The target is the core-binding (CB) domain-containing protein from Parabacteroides.

Target sequence: MRNKDFCILMLEQEKQKRSNGDESTADLYRATRNHFATFVRERGKSGLLGDVTQDVVQEFIRYLKGKKLRVNSVNSYISNLRAMYNRACRGWKGRPEERPFEGMQLQR

Starting minibinder sequence: SAFELNRADLREAVAARDRKRVQLTIIVLLHYEGVAEDHTSGDYLRYFNGYSDEELRALGLDVRSRGRRRRPGPLPERVQRLIDELIAEVRRRR

Co-folded model of the target and the binder:
Amino acid sequence: MRNKDFCILMLEQEKQKRSNGDESTADLYRATRNHFATFVRERGKSGLLGDVTQDVVQEFIRYLKGKKLRVNSVNSYISNLRAMYNRACRGWKGRPEERPFEGMQLQR
Amino acid sequence: SAFELNRADLREAVAARDRKRVQLTIIVLLHYEGVAEDHTSGDYLRYFNGYSDEELRALGLDVRSRGRRRRPGPLPERVQRLIDELIAEVRRRR
């Protein structure tokens, strides 16, 4: 199994949710993917799943907080990013040992 | 770079006739080149107004979702060059 672009993997999960009739989750996954893709482009990230480190996640959180977004929206995007990351990494023997979402707390 | 990695993935997907992967990779490449992120998976084809249905089918794209709405603009330059190259490669193998 190869290290793949995270946005492609998120897009696959979005399409799966939509095909199963889960439109609200699919919309949240799409919004999360769109924010992350823009972040990848603007900050010159690689986009690879294996390059999503704890530092990258913290930088993405700061990126979202710099936008005019509600706290609940930021929290939702980060929760959905974590969910999609964990699903994308499931069964990947070559995954890095680092757990980029470990210890993370959402704001209220 | 995220563009270079997805360029390689697109070439592989076209060669393998993996229609789903071609669509997914094109959508992501457009995002990385700054195309507005509000597009649905079908709306991205409106950037391909300069290509015939036959050319898009040569890449493996499903042109049935191609809208008749006015296009927002041409493809980003790097994506256009990549698309032209891949169409030419497919045609040489026929």
């Amino acid at each position: 199994m190869r290290n793949k672009d995270f946005c492609i993997l998120m897009l696959e999960q979005e399409k799966q949710k939509r095909s199963n009739g889960d439109e609200s989750t699919a919309d949240l996954y799409r919004a999360t993917r769109n924010h992350f893709a823009t972040f990848v482009r603007e900050r010159g990230k690689s986009g690879l799943l294996g390059d999503v480190t704890q530092d990258v996640v913290q930088e993405f959180i700061r990126y979202l907080k710099g936008k005019k977004l509600r706290v609940n929206s930021v929290n939702s995007y980060i929760s959905n990013l974590r969910a999609m990351y964990n699903r994308a990494c499931r069964g990947w023997k070559g995954r890095p040992e680092e757990r980029p979402f470990e210890g993370m707390q959402l704001q209220r | 770079s995220a563009f270079e990695l997805n360029r390689a993935d697109l070439r592989e997907a076209v060669a393998a006739r993996d229609r789903k992967r071609v669509q997914l990779t094109i959508i992501v490449l457009l995002h990385y080149e700054g195309v507005a992120e509000d597009h649905t998976s079908g709306d991205y084809l409106r950037y391909f107004n300069g290509y015939s249905d036959e050319e898009l089918r040569a890449l493996g794209l499903d042109v049935r979702s191609r809208g008749r709405r006015r296009r927002p603009g041409p493809l980003p330059e790097r994506v256009q060059r990549l698309i032209d190259e891949l169409i030419a490669e497919v045609r040489r193998r026929r």

However plausible they seem, the structures and binding effects described here are computed predictions, not measurements.

## Candidate 1

How does H31Q affect predicted binding? Very negatively. Binder H31, in helix 2, hydrogen-bonds to target R33, and with glutamine there is no reliable placement on the target. Glutamine can also form hydrogen bonds, so the contacts leave the size of the drop unexplained. The starting sequence remains the working design.

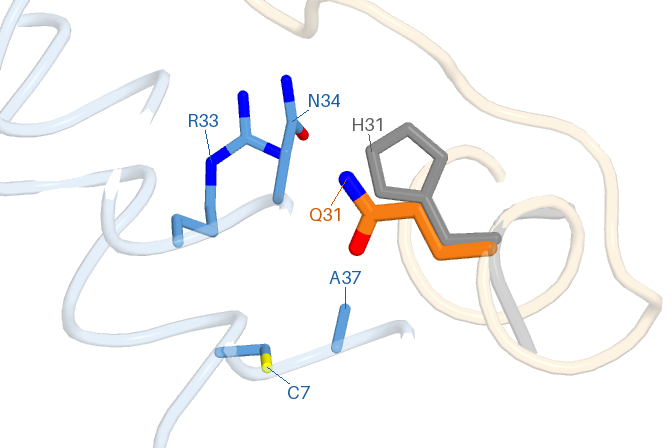
H31Q overlaid on the earlier pose, with the old side chain gray, the new one orange and target R33, N34 and A37 blue. These views use one predicted model apiece and draw its polar contacts as dashes; the text counts only contacts that most of the models share.

## Candidate 2

Is Y32T a predicted improvement on the working design? No, it is a long step backward. Binder Y32, in helix 2, hydrogen-bonds to target D5 and rests against D5, C7, A37 and V40. Threonine is probably too short to span this patch, and the modelled complex becomes uncertain.

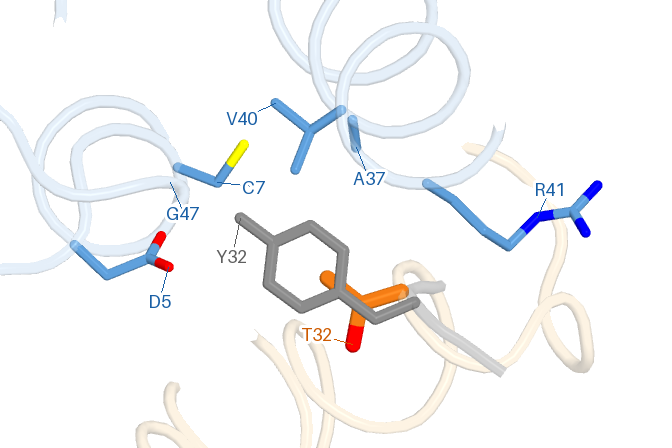
Y32T overlaid near target D5, C7, A37 and V40.

## Candidate 3

Would Y32Q/P74R be expected to weaken binding? Yes, greatly, and no dependable arrangement emerges. Binder loop residue P74 has no lasting target contact, so suspicion falls on losing the Y32 ring, though the mutations are not tested separately.

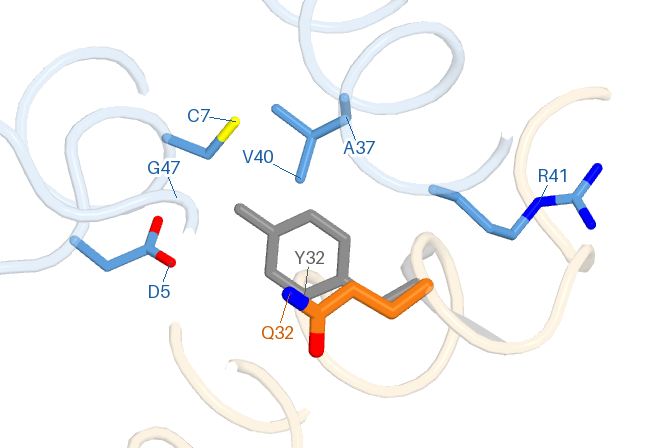
Y32Q overlaid near target D5, C7, A37 and V40.

## Candidate 4

What does L5E/E33N do to predicted binding? It improves it, and this becomes the working design. In helix 1, binder E5 keeps leucine's contact with target L48 and adds a salt bridge to target R2. Binder position 33, in helix 2, only grazes target R41 either way. Meanwhile, binder H31 trades its hydrogen bond to target R33 for one to T38 and settles against A37. The new charge pair may help, but neither mutation can take sole credit.

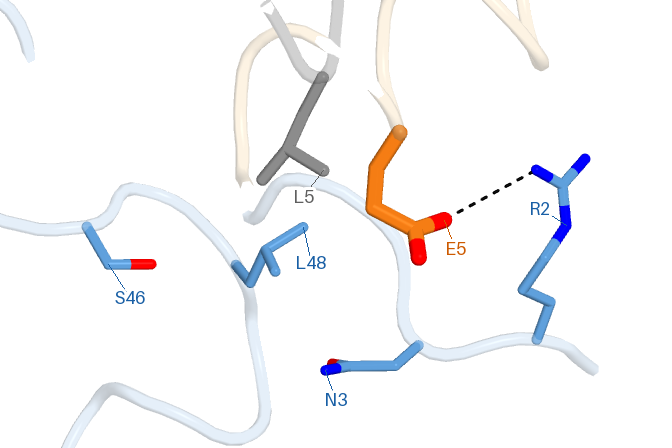
L5E beside target R2, S46 and L48.

## Candidate 5

Does A2Y/Y32S improve on the working design? No, predicted binding falls sharply, and the binder's position is unclear. Binder A2, in helix 1, only brushes target S46, G47 and L48. Tyrosine might crowd that loop, but stripping the ring from binder Y32 could be damaging enough alone.

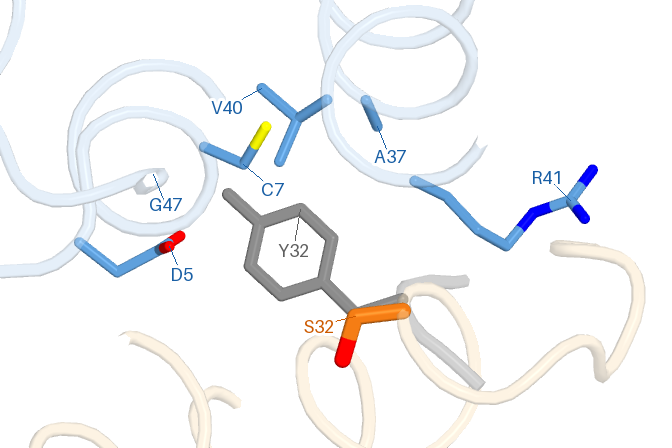
Y32S beside target D5, C7, A37 and V40.

## Candidate 6

Does D9I/E12L/N33T make a weaker binder? It is predicted to be stronger, in fact, and all three mutations carry forward. In helix 1, binder D9 and E12 give up salt bridges to target R2. The new I9 lightly touches target D5 and I8, L12 has no steady partner, and T33 still grazes target R41. Binder E5 also leaves R2, hydrogen-bonding to target S46 but approaching the like-charged target D5. A less acidic helix may suit this surface, though the contacts offer no clear explanation.

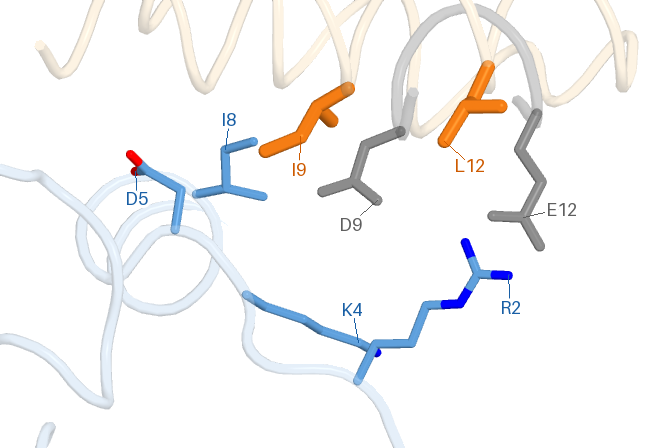
D9I/E12L beside target R2, D5 and I8.

## Candidate 7

Is Y32V expected to bind better than the working design? No, far worse, with no trustworthy pose. Valine is hydrophobic, but it cannot make tyrosine's hydrogen bond to target D5 and probably cannot reach across target C7, A37 and V40.

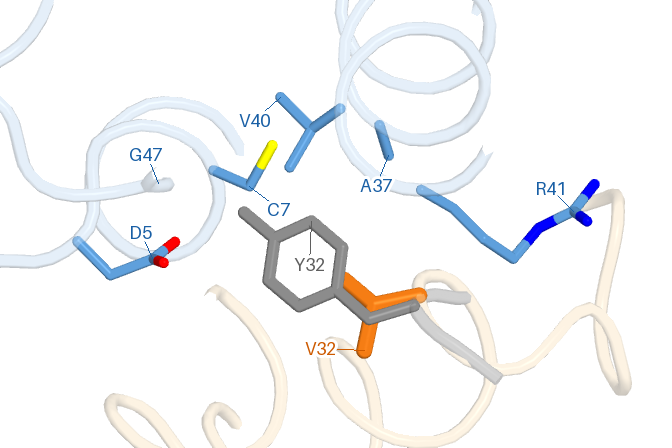
Y32V overlaid near target D5, C7, A37 and V40.

## Candidate 8

How does predicted binding respond to E5D/T33Y? It declines. Binder E5 hydrogen-bonds to target S46 and the G47 backbone. The shorter aspartate loses both bonds while staying against target L48 and near the negative D51. Binder N6 also loses its hold on target D5, and binder Y33 merely skims target R41. Reduced reach at position 5 is a plausible cause, but it is not isolated.

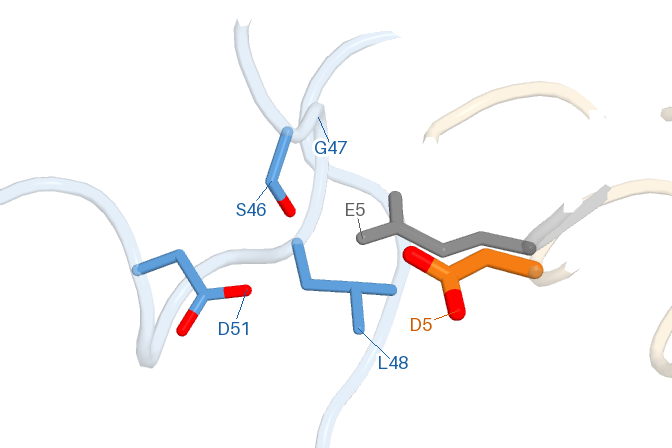
E5D beside target S46, G47, L48 and D51.

## Candidate 9

Might L24K weaken predicted binding? Yes, severely. Binder L24, in helix 2, nestles among target I8, L11, E12 and K15, whereas the lysine variant finds no convincing fit. Although it could pair with E12, a positive charge probably sits poorly beside two hydrophobic residues and K15.

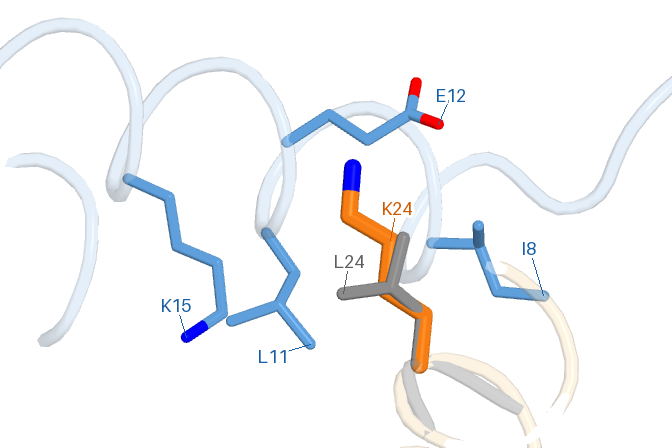
L24K overlaid near target I8, L11, E12 and K15.

## Candidate 10

What is the predicted effect of I9D/Y32Q/D38G? Strongly negative, leaving the complex unresolved. The binder loses the Y32 ring and the loop side chain, D38, that forms a salt bridge with target R30. An acid also returns to position 9, near target D5. Any of these could contribute.

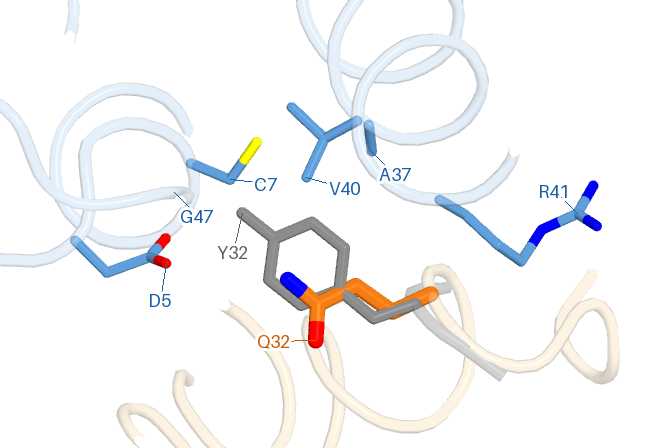
Y32Q overlaid near target D5, C7, A37 and V40.

## Candidate 11

Is A2R/T25L an advance on the working design? No, it is a major predicted setback, with no reliable docking. Binder A2 lies at the edge of target V40, K45 and G47, while binder T25, in helix 2, rests on target I8. Both replacements are larger, so crowding at either site is possible.

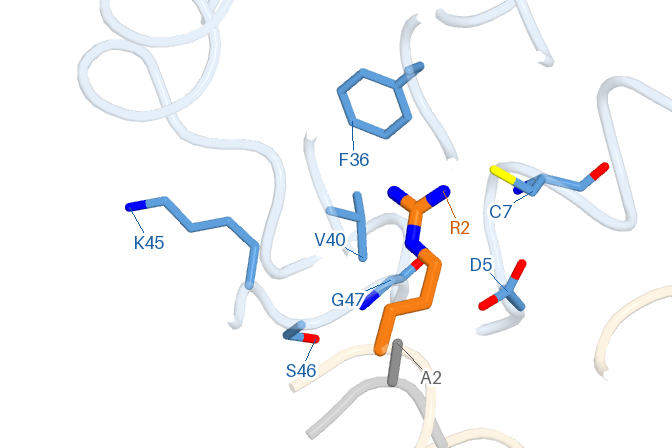
A2R overlaid near target V40, K45 and G47.

## Candidate 12

Would H31Q make the current working design a weaker binder? No, a stronger one in the prediction, and the mutation is kept. By now binder H31 hydrogen-bonds to target N34. Q31 bonds to both R33 and N34 and still lies against A37, which suits an amide able to donate and accept hydrogen bonds. Elsewhere, binder K20 gains a salt bridge to target E12, binder R21 is no longer near the like-charged target K4, and binder D38 loses a backbone hydrogen bond to target R30.

The same mutation fares very badly in candidate 1. The backgrounds differ at binder positions 5, 9, 12 and 33, so its value appears to depend on those surroundings.

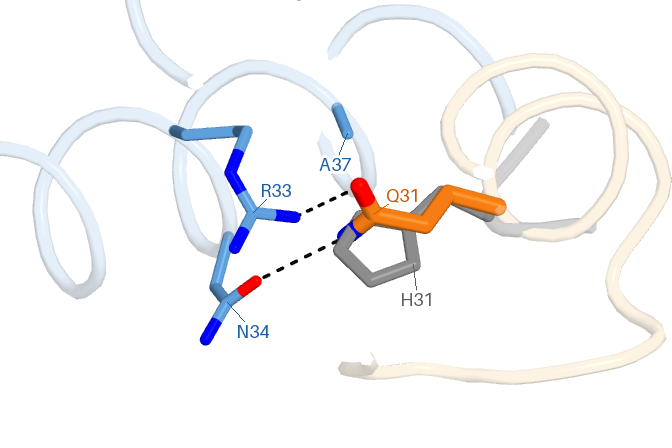
H31Q beside target R33, N34 and A37.

## Candidate 13

How does R21K affect modelled binding? It harms it greatly, and the pose becomes doubtful. Binder R21, in helix 2, forms a salt bridge with target E12. Lysine keeps the charge, which suggests that arginine's reach or its broad hydrogen-bonding tip matters.

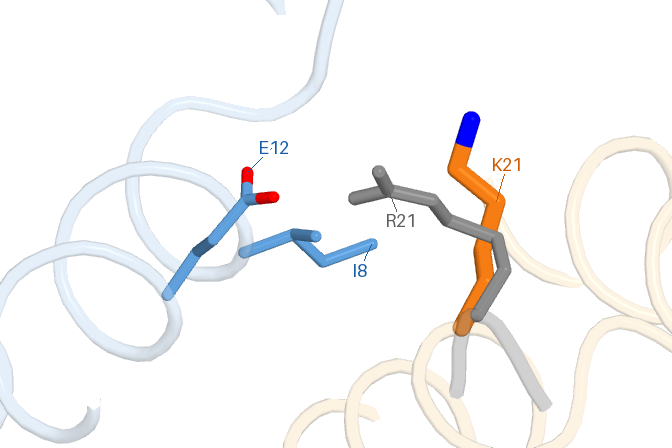
R21K overlaid near target I8 and E12.

## Candidate 14

Does H39N outdo the working design? No, predicted binding is about on par, so H39 stays. This binder loop histidine scarcely meets target R33, while asparagine hydrogen-bonds to it. The added bond brings no evident benefit, perhaps because it only replaces bonds to water.

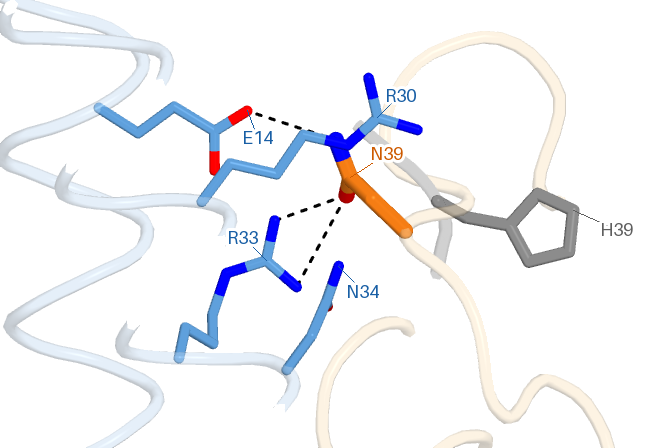
H39N beside target R30, R33 and N34.

## Candidate 15

Is R21H/V28E/D38W expected to bind more weakly? Yes, much more weakly, with no credible placement. Binder V28, in helix 2, sits against target C7 and I8, likely a poor home for a charge. The other mutations remove the binder residues R21 and D38, which form salt bridges with target E12 and R30, respectively. The blame cannot be divided among the three.

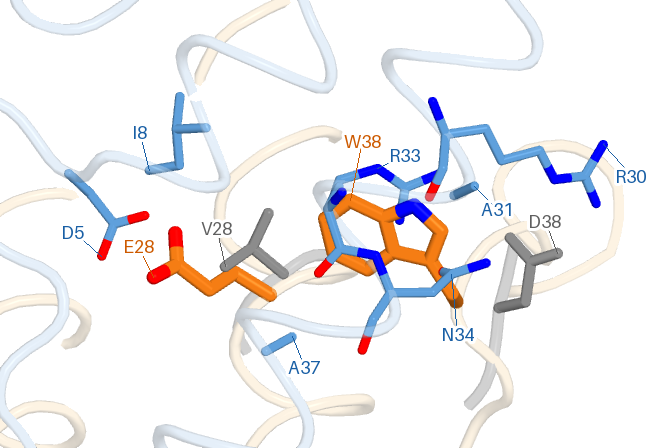
V28E/D38W overlaid near target I8, R30 and N34.

## Candidate 16

What does L24V do to predicted binding? It weakens it sharply, and the interface can no longer be modelled with confidence. Binder L24 reaches target I8, L11, E12 and K15. Valine is also hydrophobic, but it is shorter and less suited to helices, so shape probably matters as well as polarity.

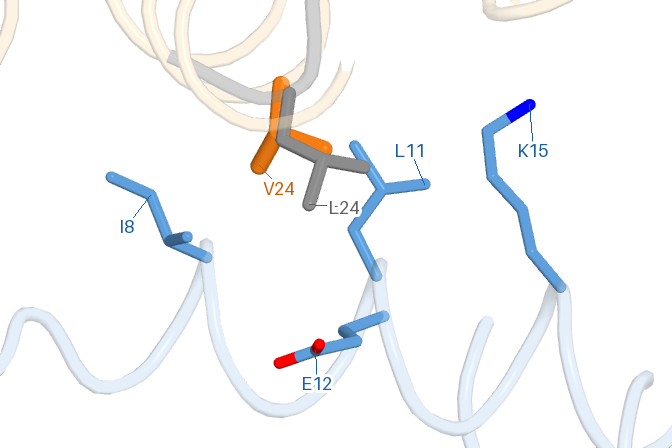
L24V overlaid near target I8, L11, E12 and K15.

## What the predictions favor

Candidate 12 is the best overall. It carries L5E/D9I/E12L/H31Q/E33T, has a confidently modelled interface and is predicted to bind far better than the start.

Final sequence: SAFEENRAILRLAVAARDRKRVQLTIIVLLQYTGVAEDHTSGDYLRYFNGYSDEELRALGLDVRSRGRRRRPGPLPERVQRLIDELIAEVRRRR

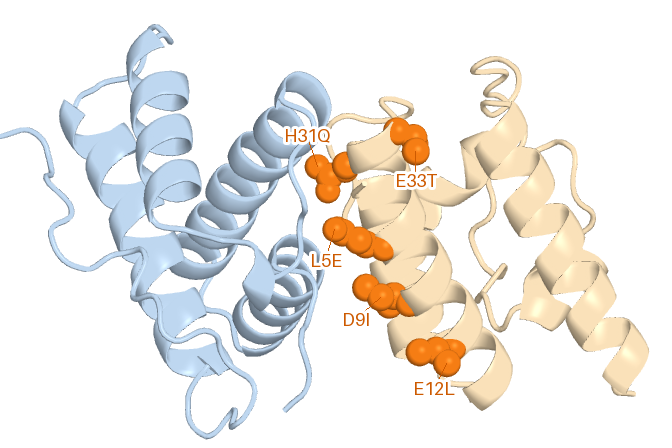
The final complex, with the target pale blue, the binder pale orange and side chains that differ from the start as orange spheres.

The predictions favor an interface built on binder helix 2. L24, T25, I27 and V28 cover the target's nonpolar C7, I8 and L11, while Y32 supplies both an aromatic ring and a hydrogen bond to target D5. Around this core, binder K20 and R21 pair with target E12, and binder D38 with target R30. Glutamine at binder position 31 engages target R33 and N34, but helps only in the later background. In helix 1, the favored combination has a glutamate at position 5 that reaches target S46 and G47, with nonpolar residues at 9 and 12, although none is tested alone.

The predictions argue against replacing binder Y32, shortening or charging L24, and swapping R21 for lysine. Less directly, they also disfavor a charge at position 28 and enlarging positions 2 and 25 together.